# Binding a helix and loop on a Pseudomonadota acid phosphatase

A protein surface that mixes a tryptophan, aliphatic side chains, histidines, charged groups and exposed backbone poses an awkward chemical problem. A binder has to cover the greasy parts while compensating the polar groups for the water they lose. Here a 74-residue helical minibinder faced such a site on an acid phosphatase from Pseudomonadota. All structures and binding outcomes below were computed, and none was measured experimentally.

Target sequence: MQIESITLVRHGMTEWADQGKHTSDTDIGLTFAGRADAEALWAAFENQGHFDGIYSSPLIRAHHTAILAGFAHPQLHDDLMEWRYGRYEGKTTQEIHKENPEWSIFRCGGPEGESPAEVTERCDRLLHDWDTKGHKHVLCFAHGHILRALATRWLGLDLRFGDHLHLDPGSISRLAWEHDTPALHLWNYCPRYTHIGPGRPAQ

Starting binder: MLEELKRAVRALSEEEQQEVIRRLKARGFPKTAETGEEFIRYLEELFAEADEEFQRLLFEVFMRFIAQAKEALR

Computed backbone of the complex, before any changes:
């Protein structure tokens, strides 16, 4: 693989992200705080080297985050869209657990949405497409579950390991190499604020 | 908004225009824009493809690039 690094950005805060609601193809925009998250990314990327592939999910929360971060012309890529939750769109994890207490998107997928196998396929397609284009340093703006899934595929792990990865809105993460081994070089760095002490519980 | 942005670019000195272009290229802006007028043509393309909400975001962002370039050359 010719890819040296992939930098991942989860879009800034939205109304549904703030409420813990699963948001996929419901095309909700950034809150005022979400715009502030995106604007903080501008400074974080100042003088940080060159990206030779810059991509965004076409969903407005991700695309607007990219623009406000100073990346005015990202290439839109449908495979960066959030994991489709199907029947669980708009629901919180608490609401879903009333119906299925053991539910995890990474194990179960979204009913009438995407399975783990389907998301694995599009993550592997992203990695293949970027490698085929000869990109060395990719930057992408997308969503919490899809970025955690992409990270597991970079690491050569089953998607179920995504349960162990947390991402906040407006965060920056980086996938790269430890010699010949795929590795996480940065995870969940939040330029607007960093949670140094005990963080919030996972979703 | 596009016409105001074009006027703002044209009002820049050549040195300021080059600083805007440099900052944009650092963020992956297409390399074919080497002059202020080439940059303006690309802005026209972006705005033509954008709805009004996206146009407002683009305007805000490009005006910020202009402001940064002017500050850097103060």
């Amino acid at each position: 693989m010719q890819i040296e690094s992939i930098t991942l950005v989860r879009h800034g805060m939205t109304e549904w992200a703030d409420q813990g609601k699963h948001t996929s193809d419901t095309d909700i925009g950034l809150t005022f705080a979400g715009r502030a998250d995106a604007e903080a990314l501008w400074a974080a990327f100042e003088n940080q080297g060159h990206f030779d592939g810059i991509y965004s999910s076409p969903l407005i929360r991700a695309h607007h985050t990219a623009i406000l971060a100073g990346f005015a012309h990202p290439q839109l890529h449908d495979d960066l869209m959030e994991w489709r939750y199907g029947r669980y769109e708009g629901k919180t994890t608490q609401e879903i657990h009333k119906e299925n207490p053991e539910w995890s998107i990474f194990r179960c997928g979204g009913p009438e949405g995407e399975s783990p196998a389907e998301v694995t396929e599009r993550c592997d397609r992203l990695l293949h497409d970027w490698d085929t284009k000869g990109h060395k340093h990719v930057l992408c703006f997308a969503h919490g579950h899809i970025l955690r899934a992409l990270a597991t595929r970079w690491l050569g792990l089953d998607l179920r390991f995504g349960d162990h990865l947390h991402l906040d809105p407006g965060s920056i993460s980086r996938l790269a190499w430890e010699h010949d081994t795929p590795a996480l070089h940065l995870w969940n760095y939040c330029p607007r604020y960093t949670h140094i002490g005990p963080g919030r519980p996972a979703q | 908004m596009l016409e105001e942005l074009k006027r703002a670019v044209r009002a820049l000195s050549e040195e300021e225009q080059q600083e805007v272009i440099r900052r944009l290229k650092a963020r992956g802006f297409p390399k074919t824009a080497e002059t202020g007028e080439e940059f303006i043509r690309y802005l026209e393309e972006l705005f033509a493809e954008a709805d009004e909400e996206f146009q407002r975001l683009l305007f805000e962002v490009f005006m910020r690039f202009i402001a940064q370039a002017k500050e850097a050359l103060r």

Each mutant was compared with the parent, meaning the best design up to that point. Substitutions always refer to the binder.

## The target's Trp42 and the loop around Gly70

The mutant p.Arg64His was predicted to bind worse than the parent and was set aside. At this position in binder helix 4, arginine and histidine both lay against the target's Trp42, so the contacts alone did not explain the drop. Histidine is shorter and mostly neutral, suggesting that reach or charge mattered.

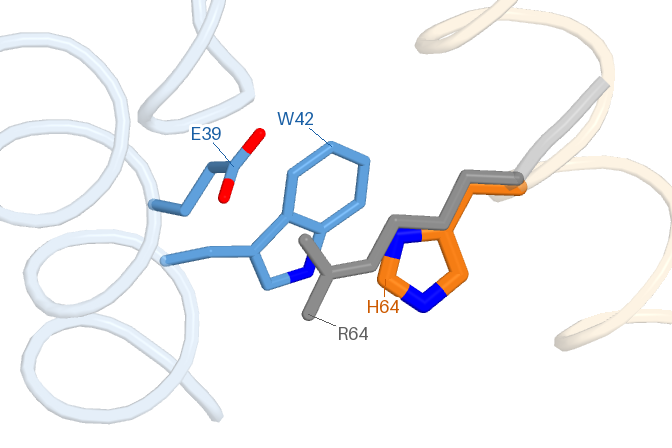
The p.Arg64His site, with the old side chain gray, the new one orange and target Glu39 and Trp42 blue. In every panel, a dashed line is a polar contact in that particular model; a bond that most other predictions lack is treated as absent in the text.

With p.Arg27Phe, predicted binding was far worse. From helix 2, the binder's Arg27 had hydrogen-bonded to the backbone of target Trp42 and Ala69, touched Trp42, Gly70 and Phe71, and formed a salt bridge with Glu46. A phenyl ring can supply none of those polar interactions, which may be why the mutant could not be placed reliably on the target.

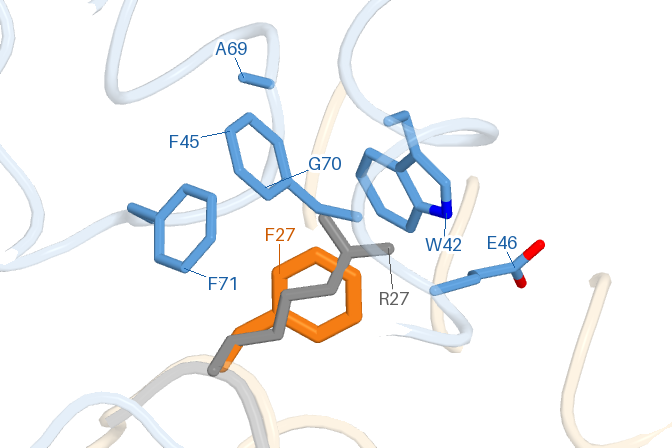
The p.Arg27Phe site with target Trp42, Glu46, Ala69 and Phe71.

The substitution p.Phe65Tyr improved predicted binding and was carried forward. This helix 4 ring still rested on target Trp42 and Gly70, and it now hydrogen-bonded to the Gly70 backbone. The added hydroxyl probably satisfied a polar group without sacrificing aromatic contact. Binder Arg27 also gained contact with target Phe45.

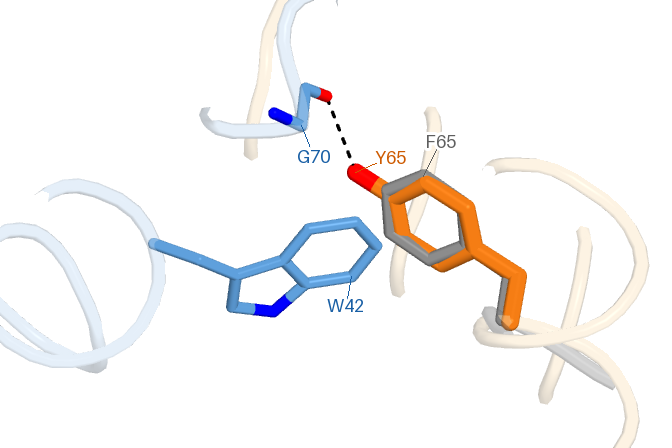
The p.Phe65Tyr site with target Trp42 and Gly70.

The mutant p.Arg27Met was predicted to bind far worse than this new parent. Methionine still touched target Gly70 and Phe71, but the backbone hydrogen bonds, the Glu46 salt bridge and the contacts with Trp42 and Phe45 disappeared. A long, flexible chain was apparently insufficient without arginine's charged, hydrogen-donating tip.

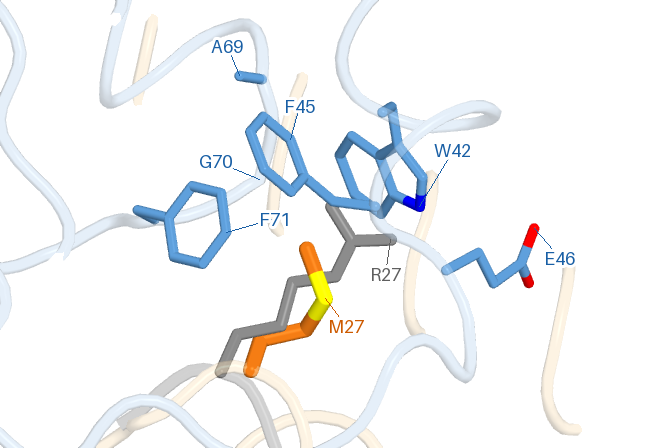
The p.Arg27Met site with target Phe45, Glu46, Gly70 and Phe71.

Reversing a charge with p.Arg64Glu made predicted binding far worse. Arginine had leaned on target Trp42, whereas the mutant had no dependable bound arrangement to inspect. Repulsion is a plausible cause, since the new carboxylate would sit near target Glu39, which already had the binder's Glu60 close by.

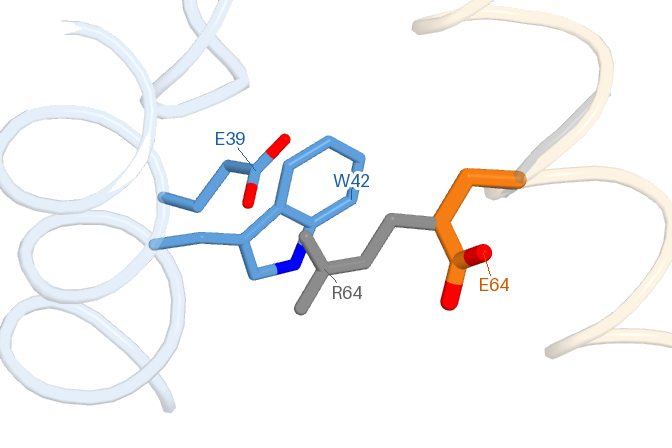
The p.Arg64Glu mutant laid onto the parent's pose, with target Glu39 and Trp42.

The double mutant p.Arg27Tyr/p.Tyr65Met was predicted to bind far worse, and its position on the target was uncertain. It removed both the arginine that paired with target Glu46 and the tyrosine that bonded to the target's Gly70 backbone. Either loss could have hurt, and their shares could not be separated.

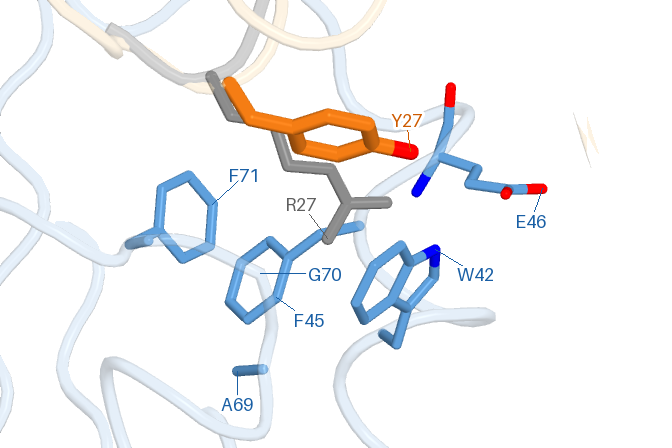
The p.Arg27Tyr site with target Trp42, Glu46, Ala69 and Gly70.

## Helix 4 along the target's His64, Leu68 and Trp42

For p.Leu57Arg, the prediction was far worse binding. The binder's leucine had nestled against target His64 and Leu68. Arginine kept those neighbours but brought a positive charge close to target Arg35, so repulsion and the cost of partly burying a charge were likely penalties.

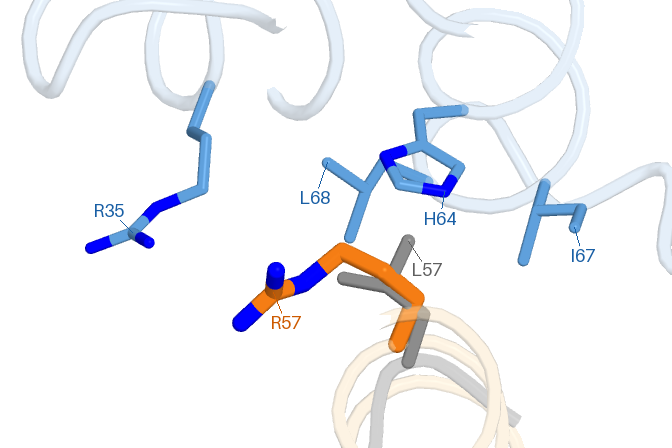
The p.Leu57Arg site with target Arg35, His64, Ile67 and Leu68.

Together, p.Glu53Tyr/p.Leu57His gave far worse predicted binding. Binder Tyr53 kept the glutamate's contact with target His64 and reached Ile60, and both new side chains hydrogen-bonded to that histidine. However, binder position 57 lost target Leu68, and binder Tyr65 no longer rested against target Gly70. The new hydrogen bonds may not have repaid the lost nonpolar contact, although neither substitution was tested alone.

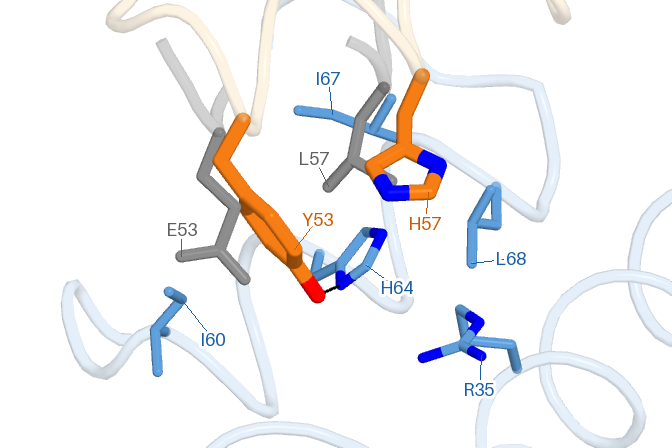
The p.Glu53Tyr/p.Leu57His sites with target Ile60, His64 and Leu68.

The mutant p.Arg64Met was expected to bind far worse. Methionine preserved the contact with target Trp42, but binder Arg27 and Tyr65 both lost their close fit against target Gly70. This hinted that position 64 influenced how the neighbouring side chains were seated.

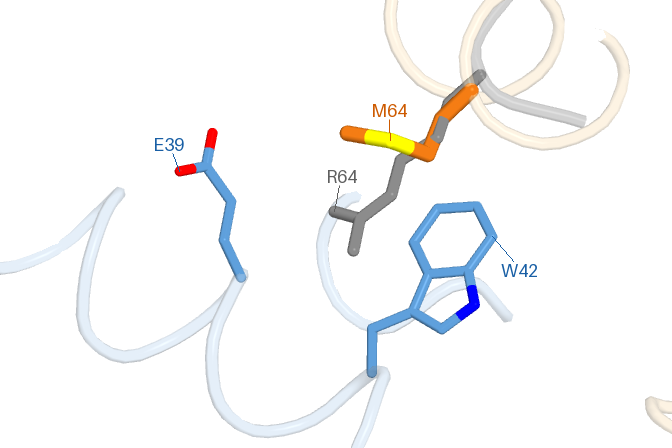
The p.Arg64Met site with target Glu39 and Trp42.

## From the target's His73 across to Glu46

Predicted binding was better with p.Tyr42Glu, which became part of the parent. The tyrosine in binder helix 3 had hydrogen-bonded to target His73, while glutamate made no lasting contact. Binder Phe29 and Leu46 now met His73 as binder Pro30 left it, and binder Leu58 reached target Ala72. Removing the bulky ring may have let these nonpolar side chains settle closer, outweighing the lost bond.

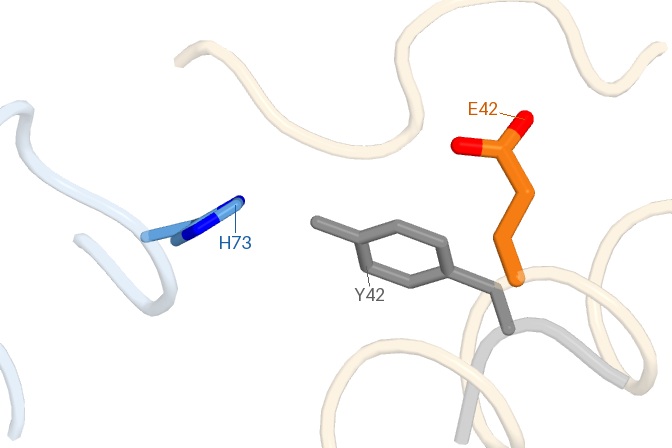
The p.Tyr42Glu site with target His73.

The mutant p.Arg64Phe was predicted to bind far worse. Like arginine, phenylalanine lay against target Trp42. Binder Tyr65 gained a hydrogen bond to that tryptophan, while binder Val61 lost contact with it. Histidine, methionine and phenylalanine had all touched target Trp42 without matching arginine, suggesting that its positive charge suited the acidic surroundings.

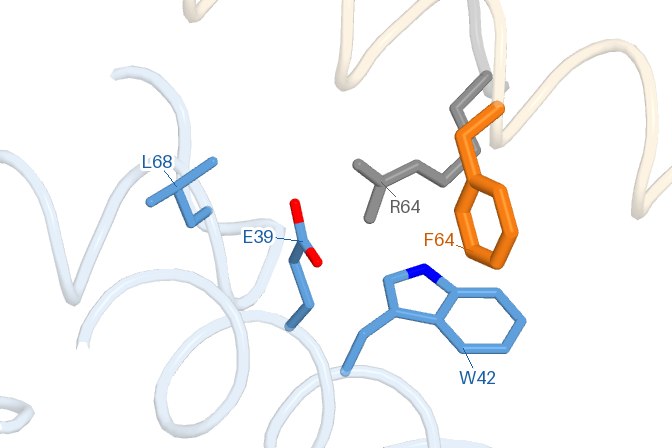
The p.Arg64Phe site with target Glu39, Trp42 and Leu68.

In helix 2, p.Leu24Thr was predicted to bind better and was retained. Neither leucine nor threonine touched the target consistently. However, the salt bridge from binder Arg27 to target Glu46, present in earlier designs but absent from the immediate parent, returned. The benefit was therefore probably indirect, perhaps through a small adjustment of the helix.

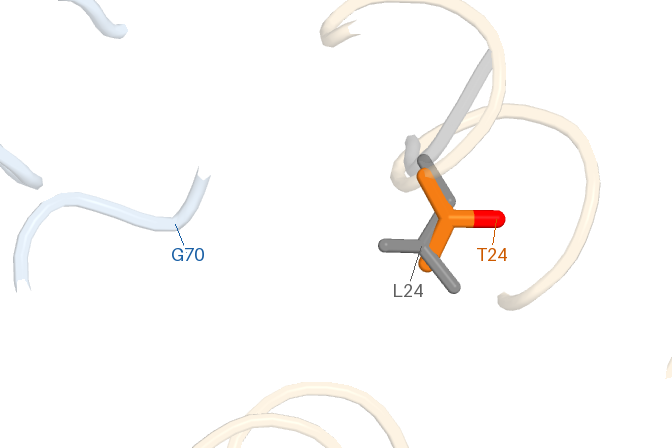
The p.Leu24Thr site with target Gly70.

The pair p.Arg23His/p.Phe54Thr gave better predicted binding, and both substitutions entered the parent. At binder position 23, a salt bridge to target Glu46 became a hydrogen bond. In helix 4, Phe54 had covered target His63, His64 and Ile67, whereas threonine hydrogen-bonded to His64. Binder Arg27 also stopped leaning on target Trp42. A small polar residue may suit the target's histidines, but the gain could not be assigned to either substitution.

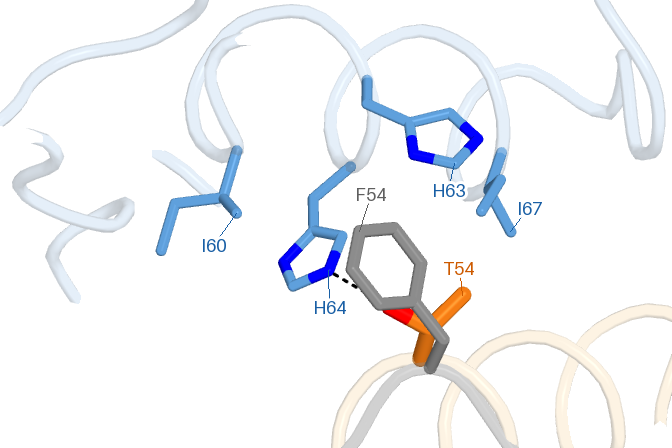
The p.Phe54Thr site with target Ile60, His63, His64 and Ile67.

## Helices 3 and 4 around the target's Ala72

With p.Leu46Tyr, the design was predicted to bind worse. The tyrosine in helix 3 kept leucine's contact with target His73, touched Ala72 and bonded to its backbone. Elsewhere, binder His23 lost its hydrogen bond to target Glu46, and binder Arg27 switched a backbone bond from target Trp42 to Phe45. The larger ring may have gained local contact by disturbing helix 2.

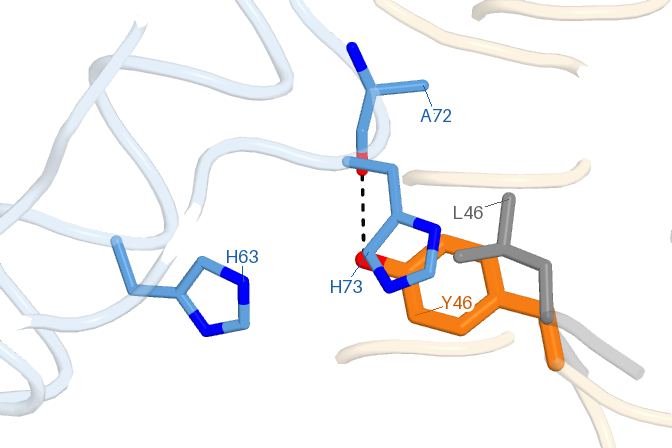
The p.Leu46Tyr site with target His63, Ala72 and His73.

The substitution p.Gln55Lys left predicted binding essentially unchanged and was not kept. Neither side chain at this helix 4 position engaged the target persistently, which probably explains why the added charge mattered little.

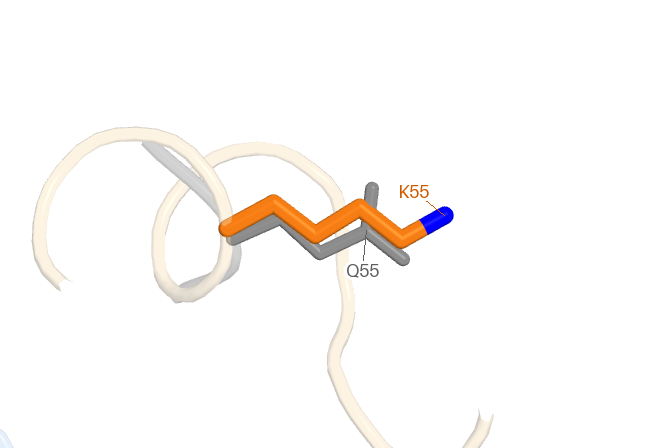
The p.Gln55Lys site, with no target residue close enough to draw.

The mutant p.Leu57Gln/p.Val61Tyr was predicted to bind far worse. Glutamine stayed against target His64 and hydrogen-bonded to Arg35, but lost Leu68. Tyrosine kept valine's contacts with target Trp42 and Ile67, reached Gly70 and Ala72, and bonded to the Gly70 backbone. Binder Arg27 gained backbone bonds to target Phe45 and Gly70, yet both it and binder His23 lost their links to target Glu46, and binder Tyr65 lost its fit against Gly70. Crowding may have rearranged the interface, though neither substitution could be blamed alone.

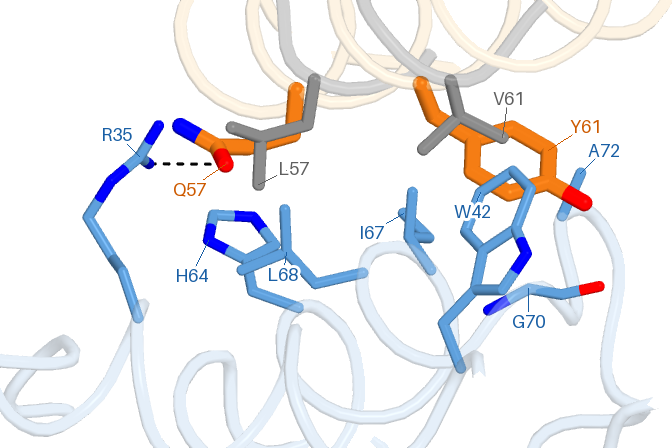
The p.Leu57Gln/p.Val61Tyr sites with target Arg35, Trp42, His64, Leu68 and Gly70.

## The whole interface

The best design carried p.Arg23His/p.Leu24Thr/p.Tyr42Glu/p.Phe54Thr/p.Phe65Tyr. It was predicted to bind far better than the start, and its interface was modelled with confidence.

Final binder: MLEELKRAVRALSEEEQQEVIRHTKARGFPKTAETGEEFIRELEELFAEADEETQRLLFEVFMRYIAQAKEALR

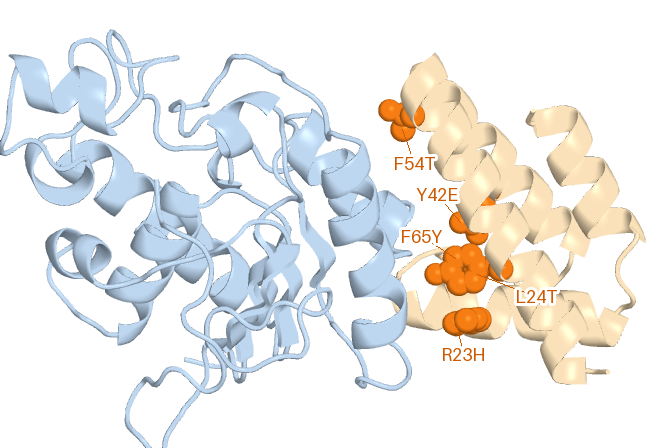
The final complex, with the target pale blue, the binder pale orange and side chains that differ from the start as orange spheres.

The predictions favored a binder built around Arg27, which engaged the target's backbone and Glu46, and Arg64 and Tyr65, which met target Trp42. Arginine outperformed every replacement tried at binder positions 27 and 64, while position 65 benefited from an aromatic ring with a hydroxyl for the target's Gly70 backbone. Nonpolar Leu57 suited target His64 and Leu68. Compact Val61 fitted against target Trp42 and Ile67, although it was changed only in a double mutant.

Around this core, the predictions favored binder Thr24 and Glu42, apparently for indirect reasons, Leu46 beside target His73, and His23 with Thr54 as a pair. They disfavored positive charge near target Arg35, further negative charge near target Glu39, and larger side chains that made new contacts while disrupting those at target Glu46 and Gly70.